Mutating a nanobody against a spider Ig-like domain

A tryptophan on a strand near the target's C-terminus was the landmark of this site, lying between an aspartate and a lysine and close to hydrophobic side chains of the N-terminal strand. The target was an Ig-like domain-containing protein from Araneoidea spiders, possibly just one domain of it, and the binder was a nanobody.

Target sequence: MKTVQFECEAKGSRPPAIISWRKGSYKLKNAETRVSAQGNVTTSTLTITATSDDNGKFLYCQADNPAIPGSAIEDGWKLDVHCR

Starting nanobody: QVQLQESGGGLVMTGGSLRLSCAVSGRSFSDYNMAWFRQAPGKEREFVSGMRGSGRMRYSADSVKDRFTISRDKTKNTVYLQMNSLKPEDTAVYYCAADSERGITASIYAEDWSYWGQGTQVTVSS

Here is the predicted structure of the unmutated complex.
Amino acid sequence: MKTVQFECEAKGSRPPAIISWRKGSYKLKNAETRVSAQGNVTTSTLTITATSDDNGKFLYCQADNPAIPGSAIEDGWKLDVHCR
Amino acid sequence: QVQLQESGGGLVMTGGSLRLSCAVSGRSFSDYNMAWFRQAPGKEREFVSGMRGSGRMRYSADSVKDRFTISRDKTKNTVYLQMNSLKPEDTAVYYCAADSERGITASIYAEDWSYWGQGTQVTVSS
């Protein structure tokens, strides 16, 4: 098992973006979020201890400007977990 | 085809800082996932930190979290590793790596990365 920290960053959103995380179809709840002093950068940090059951699943972060409907931007990573 | 060249290594005291650079030529780094790996004498190459070509997502080994930060400068086509609070166990040759065709896969395994630089030595003394 390996423990990896993932970060997702959203810039330029006013009000600050809301970042959420998903693994496959499941919403993750254990992320920490911080907003820059200027209020224009949101960073969400998620630590995952990956297991073989996670191999091939996508980890997504979604950044949404709450003032603009339909503004969500999503980025994702396919998890690669194997015995080596 | 892409070429990678690291620089910025050297000797530094425990607690010091260094910034490594990886100049990317031939193609834009935006087309690649980029990562830093390191190799200490007698050990296997180990993952340090990586980022997507988009720049929005990055990931790091737990052992370097909060001390090392991967970043990029798009105008210089250069990727960086900012290394703070350095410890003797960070002593290693640091390598820049790239992988283009599977740019959505977060891998920490060196064999999954297609392109490599030559390495730059970082030595942290007591």

All structures and outcomes here were computed, and none was checked by experiment. Numbering runs sequentially along each chain and follows no antibody scheme.

In the starting model, the nanobody's CDR2 and the framework after it paired backbone to backbone with target Q5, E7 and E9. CDR3 followed the target from K78 to R84, and both loops touched the tryptophan, W77. Each mutant was built on, and compared with, the template, meaning the leading design at that point. Mutations always refer to the nanobody.

Mutant 1. R56->T + R58->P + E111->Q was a poorer predicted binder than the starting template. In CDR2, R56 and R58 had formed salt bridges with target D75 and E7, while E111 in CDR3 had paired with target R84. The mutant could not be placed reliably. All these charges were gone, and proline lacks the amide hydrogen used in strand pairing, so several causes were plausible.

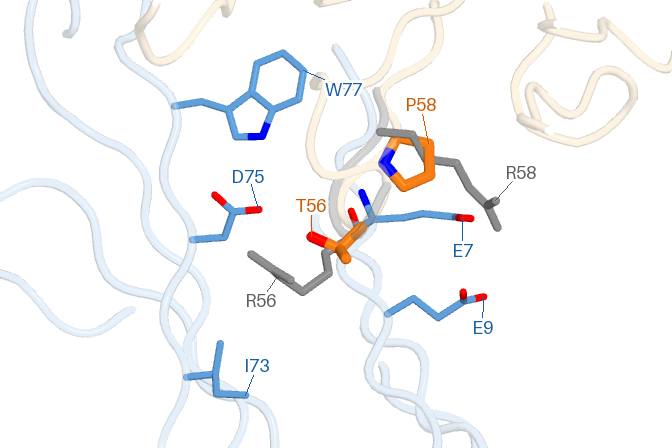
R58->P and R56->T laid onto the template's pose near target E7, E9 and D75, with old side chains gray, new ones orange and target residues blue. In every panel, a dashed line is a polar contact in that particular model; some don't hold up in repeat predictions, and the text doesn't count them.

Mutant 2. R58->Y + I104->A + A106->F came out behind in the prediction. Besides R58's bridge to target E7, the template had CDR3 residue I104 against target F58, and A106 against target F6 and W77. Phenylalanine may have been too large for alanine's place, but the mutant's binding mode was uncertain and no mutation could be singled out.

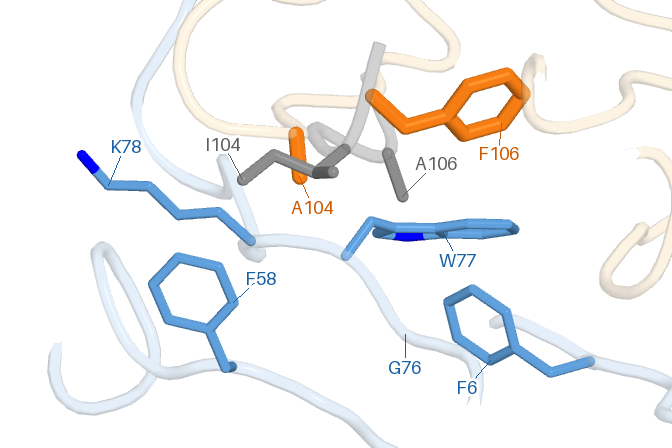
A106->F and I104->A with target F6, F58, W77 and K78.

Mutant 3. Y109->F was computed to be neutral and was not adopted. The CDR3 tyrosine had touched target V81 and H82 and hydrogen-bonded to the H82 backbone. Phenylalanine lost that bond and lay against target D80, V81 and R84, suggesting that the hydroxyl was dispensable.

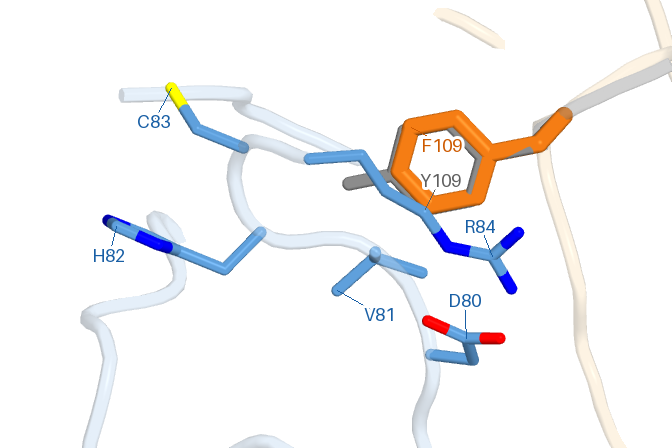
Y109->F beside target D80, V81, H82 and R84.

Mutant 4. M57->Y + R58->Y + D112->H gave a predicted loss. M57 of CDR2 had nestled among target C8, W21, C61, D75, G76 and W77, where a rigid ring might fit less well than flexible methionine. The mutant also removed R58's salt bridge and the negative charge of CDR3 residue D112 near target D80. No dependable complex emerged to distinguish these effects.

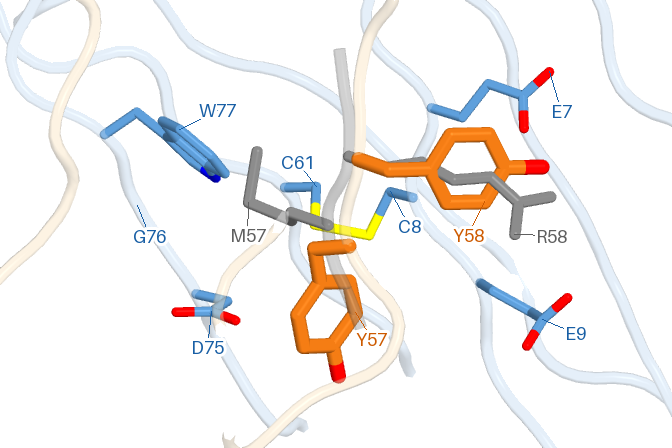
M57->Y and R58->Y laid onto the template's pose near target E7, C8, C61 and W77.

Mutant 5. G53->A was computed to be unfavorable. This CDR2 glycine had no persistent contact with the target, yet adding a methyl group left the nanobody's placement in doubt. Contacts did not explain the result; the loop may need a backbone conformation that glycine adopts more easily.

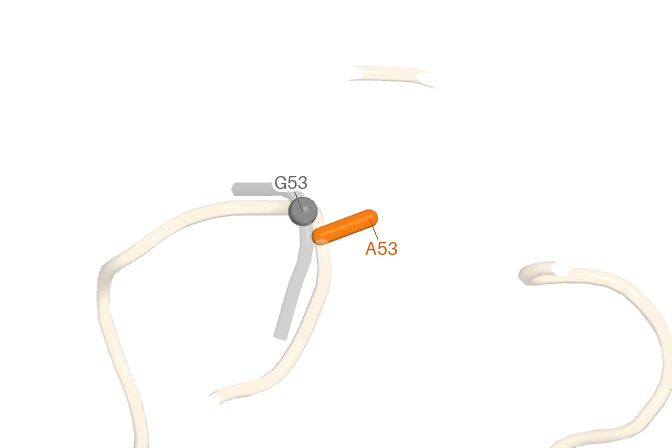
G53->A, with no target residue near enough to be drawn.

Mutant 6. With Y59->D + I104->E + Y109->W, the nanobody fell behind in the prediction. Y59 of CDR2 had covered target V4, F6 and W77, and I104 had touched target F58. Putting carboxylates against these hydrophobic surfaces was probably costly, though the larger ring at 109 may also have mattered. The modelled arrangement was too uncertain to say.

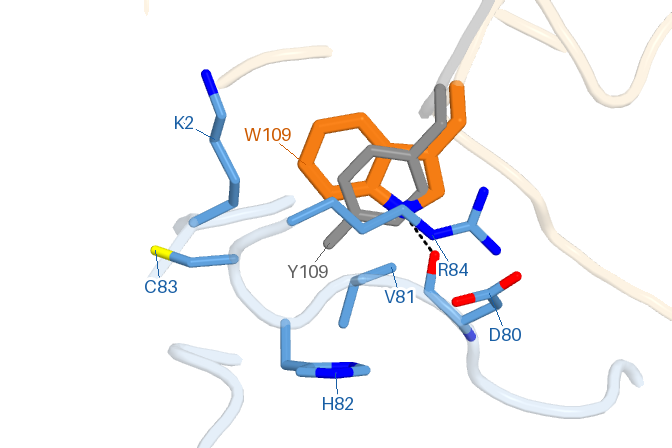
Y109->W near target D80, V81, H82 and R84.

Mutant 7. E111->Y left predicted binding about level, and the template stayed. The salt bridge to target R84 gave way to a hydrogen bond and side-chain contact with target H82. Elsewhere, the nanobody's R56 lost its bridge to target D75, and its R58 approached the like-charged target R34. Neither bridge appeared essential in this setting.

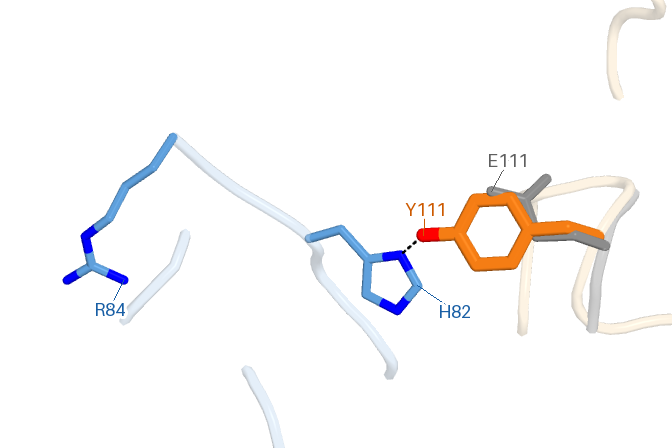
E111->Y with target H82 and R84.

Mutant 8. Y59->V brought a large predicted gain and became the template. Valine touched the same target residues as tyrosine: V4, F6 and W77. Around it, the nanobody's M57 gained contact with target F6 and L59, and its I108 with target V4, while I104 lost a backbone bond to target K78 and A106 lost contact with target F6. A wholly nonpolar side chain may have suited this patch better than one bearing a hydroxyl.

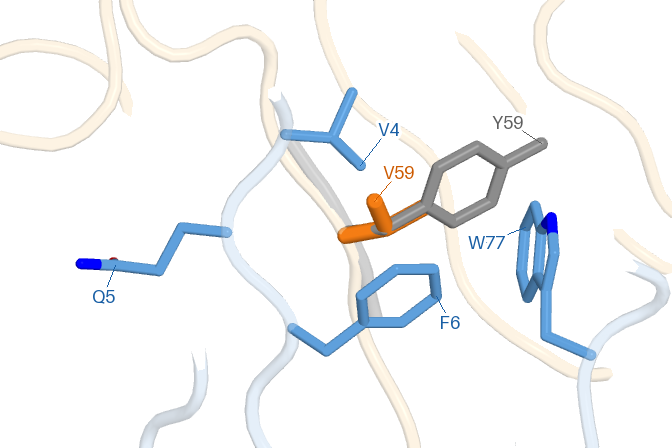
Y59->V against target V4, F6 and W77.

Mutant 9. R58->I was a much poorer predicted binder than the V59 template. Isoleucine preserved the backbone hydrogen bond with target E7 but could not form arginine's salt bridge to it. Because this mutation stood alone, it pointed to a real contribution from the positive charge in the model, beyond strand pairing.

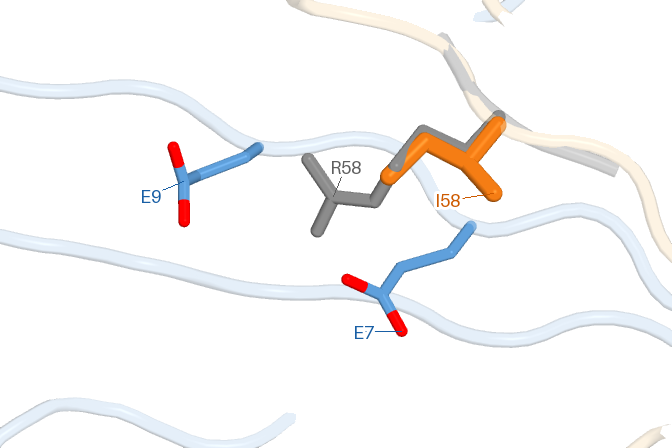
R58->I beside target E7 and E9.

Mutant 10. D112->K made no clear difference to the prediction and was set aside. Aspartate had sat near the like-charged target D80, so reversing the charge might have helped, but lysine only grazed D80. The nanobody's S107 gained a hydrogen bond to that residue, while its I108 lost contact with target V4.

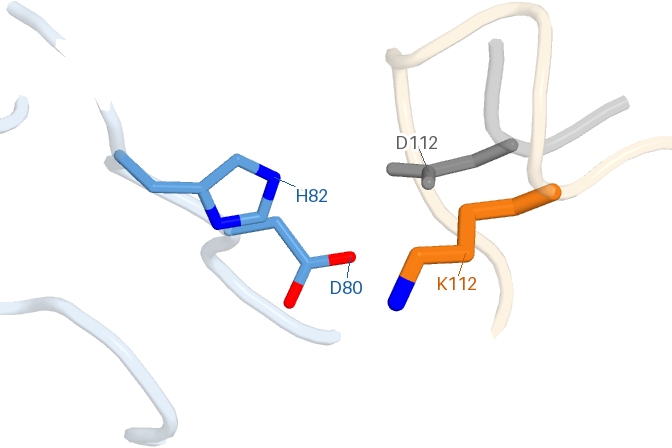
D112->K near target D80 and H82.

Mutant 11. I108->D came out even in the prediction, leaving the template unchanged. This CDR3 isoleucine had rested against target K2 and V4. Aspartate formed a salt bridge with K2 but also lay near target D80, and the nanobody's Y109 lost contact with target V81. The new attraction was probably offset by repulsion and lost packing.

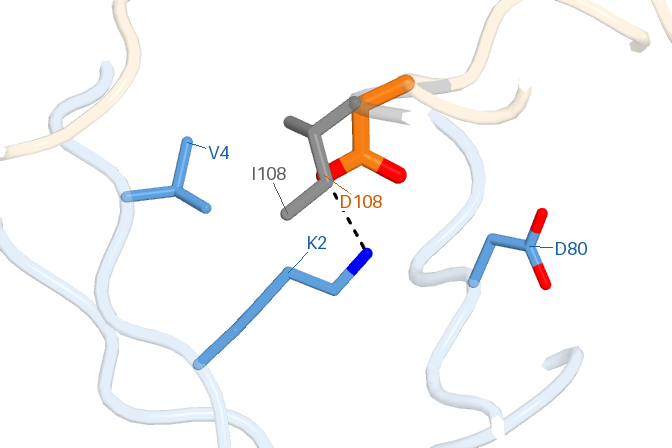
I108->D among target K2, V4 and D80.

Mutant 12. R52->K + I104->G + Y109->H was computed to be favorable, and all three mutations entered the template. In CDR2, lysine kept arginine's hydrogen bond to the target G76 backbone and its contact with W77, but lacked the bridge to D75. Glycine hardly reached target F58, and histidine retained only H82 of tyrosine's target partners D80, V81 and H82. These mostly reduced contacts did not explain the gain, and no single mutation could be credited.

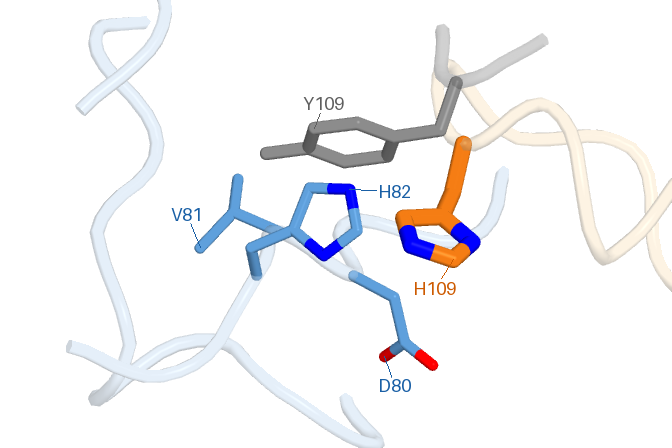
Y109->H with target D80, V81 and H82.

Mutant 13. R56->H + I108->L + W113->I produced a large predicted loss against the new template. Histidine maintained the backbone bond to target E9 but lost the salt bridge to D75, and leucine touched target V4 instead of K2. W113 of CDR3 had leaned on target W77, whereas isoleucine made no lasting contact, and the nanobody's F47 also left W77. Uncovering that tryptophan may have contributed, as may the loss of R56.

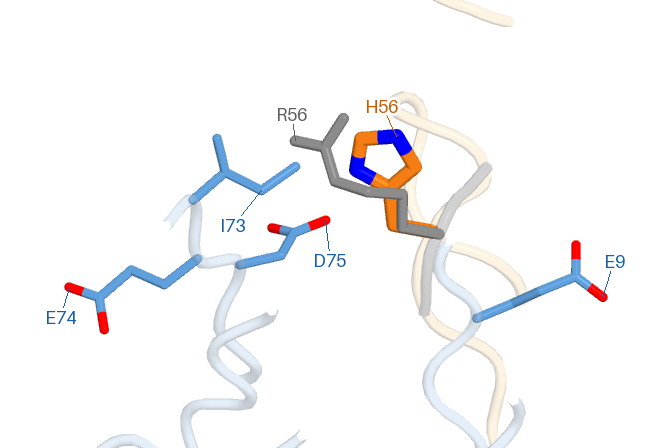
R56->H near target E9, I73 and D75.

Mutant 14. R56->D + A106->V + D112->S came out far behind in the prediction, with no trustworthy placement. In this template R56 had bridged to target D75, A106 had touched target W77, and D112 had bridged to target K78. Aspartate at 56 would have faced an acidic surface and valine might have crowded W77, but these remained untested explanations.

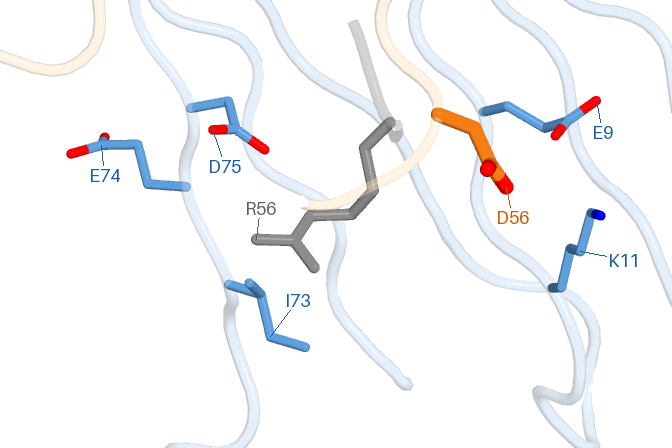
R56->D laid onto the template's pose near target E9, E74 and D75.

Mutant 15. V59->F made a better predicted binder and was carried forward. Phenylalanine again met target V4, F6 and W77. The nanobody's K52 gained a salt bridge to target D75 and its N33 reached W77, while its F47 and M57 lost contact with W77 and F6, respectively. Since valine had beaten tyrosine and phenylalanine now beat valine, nonpolar character seemed more important than small size, although the surrounding sequence had changed in between.

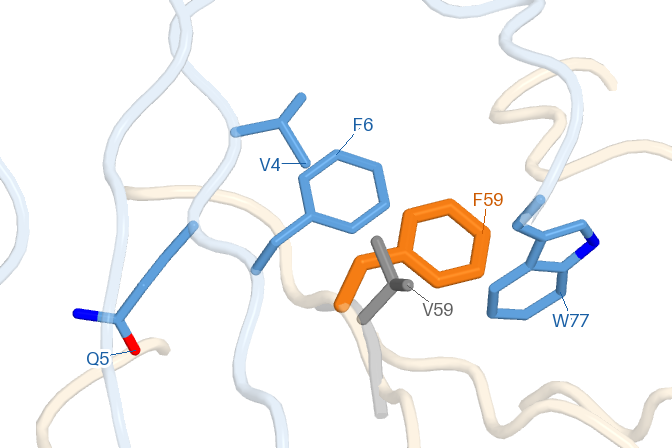
V59->F against target V4, F6 and W77.

Mutant 16. K52->R + R56->H + H109->Y was computed to be strongly unfavorable relative to the F59 template. Positions 52 and 109 regained their starting residues. R52 and H56 kept their predecessors' contacts, while Y109 retained the bond to the target H82 backbone and contact with R84 but no longer touched D80 or C83. Such modest shifts did not readily account for so large a loss.

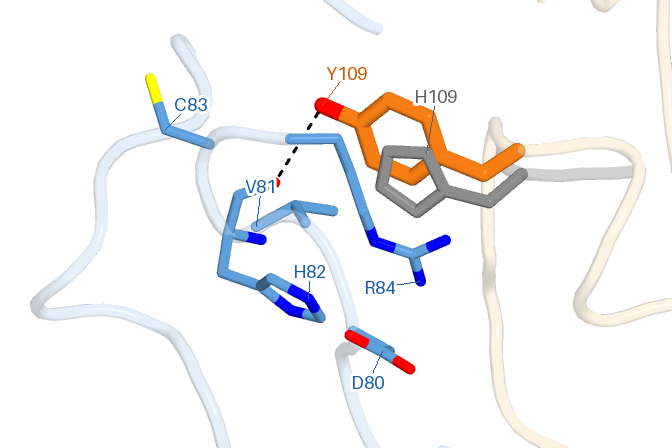
H109->Y beside target D80, H82, C83 and R84.

Mutant 17. For K52->G, the predicted loss was large. Lysine had formed a salt bridge with target D75, hydrogen-bonded to the G76 backbone and lain along W77. Glycine merely brushed W77, and new contacts elsewhere, including a backbone bond from the nanobody's G104 to target K78, did not compensate. The position appeared to need a long, positively charged side chain.

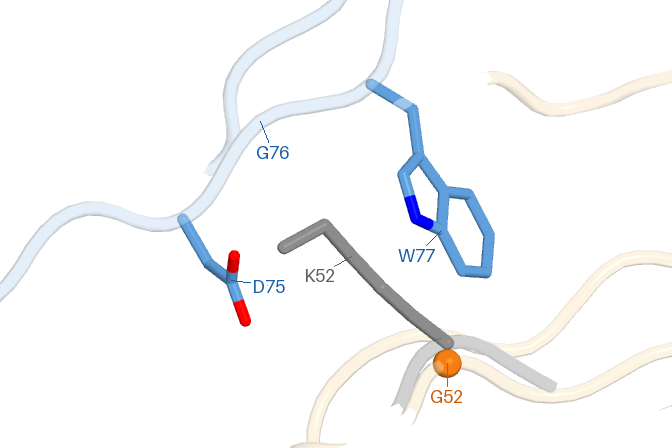
K52->G with target D75, G76 and W77.

Mutant 18. R58->I, now made on the F59 template, came out behind in the prediction. Here arginine had bridged to both target E7 and E9, and isoleucine kept only the backbone bond to E7. Together with mutant 9, this suggested that the acidic strand favored a positive partner in either background.

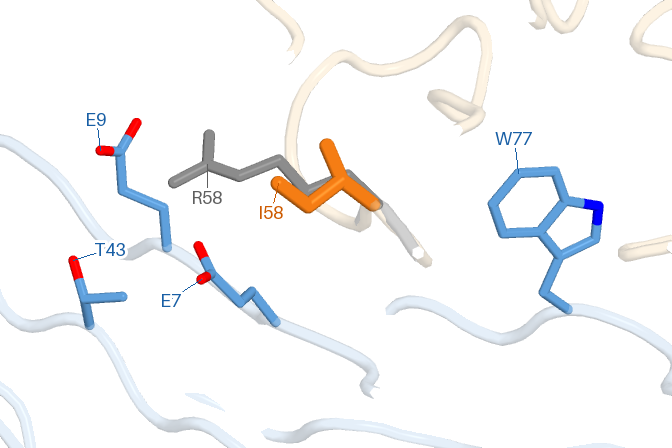
R58->I near target E7, E9 and T43.

Mutant 19. R56->K + F59->E + D112->L was a far poorer predicted binder. R56 had lain against target D75, F59 had covered target V4, F6 and W77, and D112 had bridged to target R84. The mutant's position on the target was unresolved. Glutamate on the hydrophobic patch was a likely cause, echoing mutant 6, but it was not tested alone.

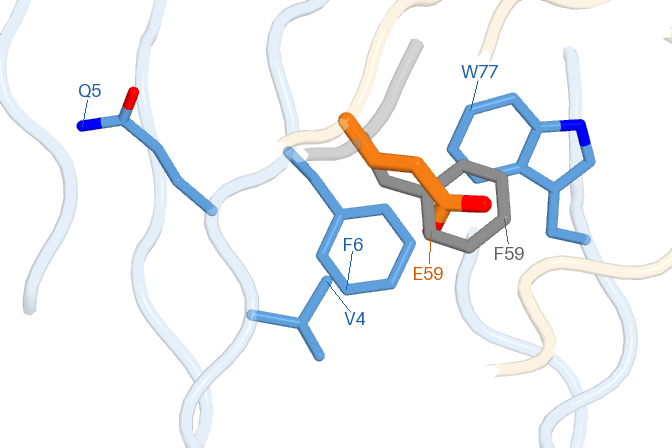
F59->E facing target V4, F6 and W77.

The best design overall was mutant 15, which differed from the start by R52->K + Y59->F + I104->G + Y109->H. It was a far better predicted binder than the starting nanobody, and its interface was modelled with confidence.

Final nanobody: QVQLQESGGGLVMTGGSLRLSCAVSGRSFSDYNMAWFRQAPGKEREFVSGMKGSGRMRFSADSVKDRFTISRDKTKNTVYLQMNSLKPEDTAVYYCAADSERGGTASIHAEDWSYWGQGTQVTVSS

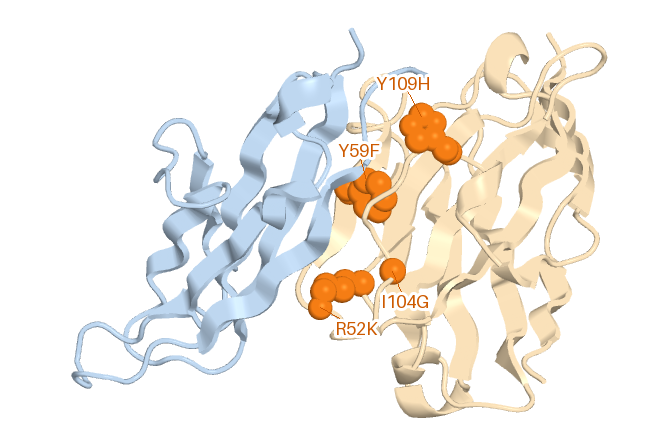
The final complex, with the target pale blue, the nanobody pale orange and the side chains that differ from the start as orange spheres.

The predictions favored a binder that paired its backbone with both target strands, through CDR2 and the adjoining framework along T3 to E9, and through CDR3 at K78 and D80. For side chains, they favored a nonpolar residue at nanobody position 59, preferably phenylalanine, over target V4, F6 and W77. They also favored long, positive residues at 52, facing target D75 and G76, and at 58, facing target E7 and E9. Glycine was preferred to alanine at 53.

R56, M57, A106 and W113 looked worth keeping, and G104 and H109 accompanied a predicted gain, but these choices were tested only in combination. Positions 108, 111 and 112 each tolerated a change of charge without predicted benefit. The predictions argued most clearly against stripping the basic side chain from 52 or 58 and, less directly, against placing an acid on the hydrophobic patch beside target W77.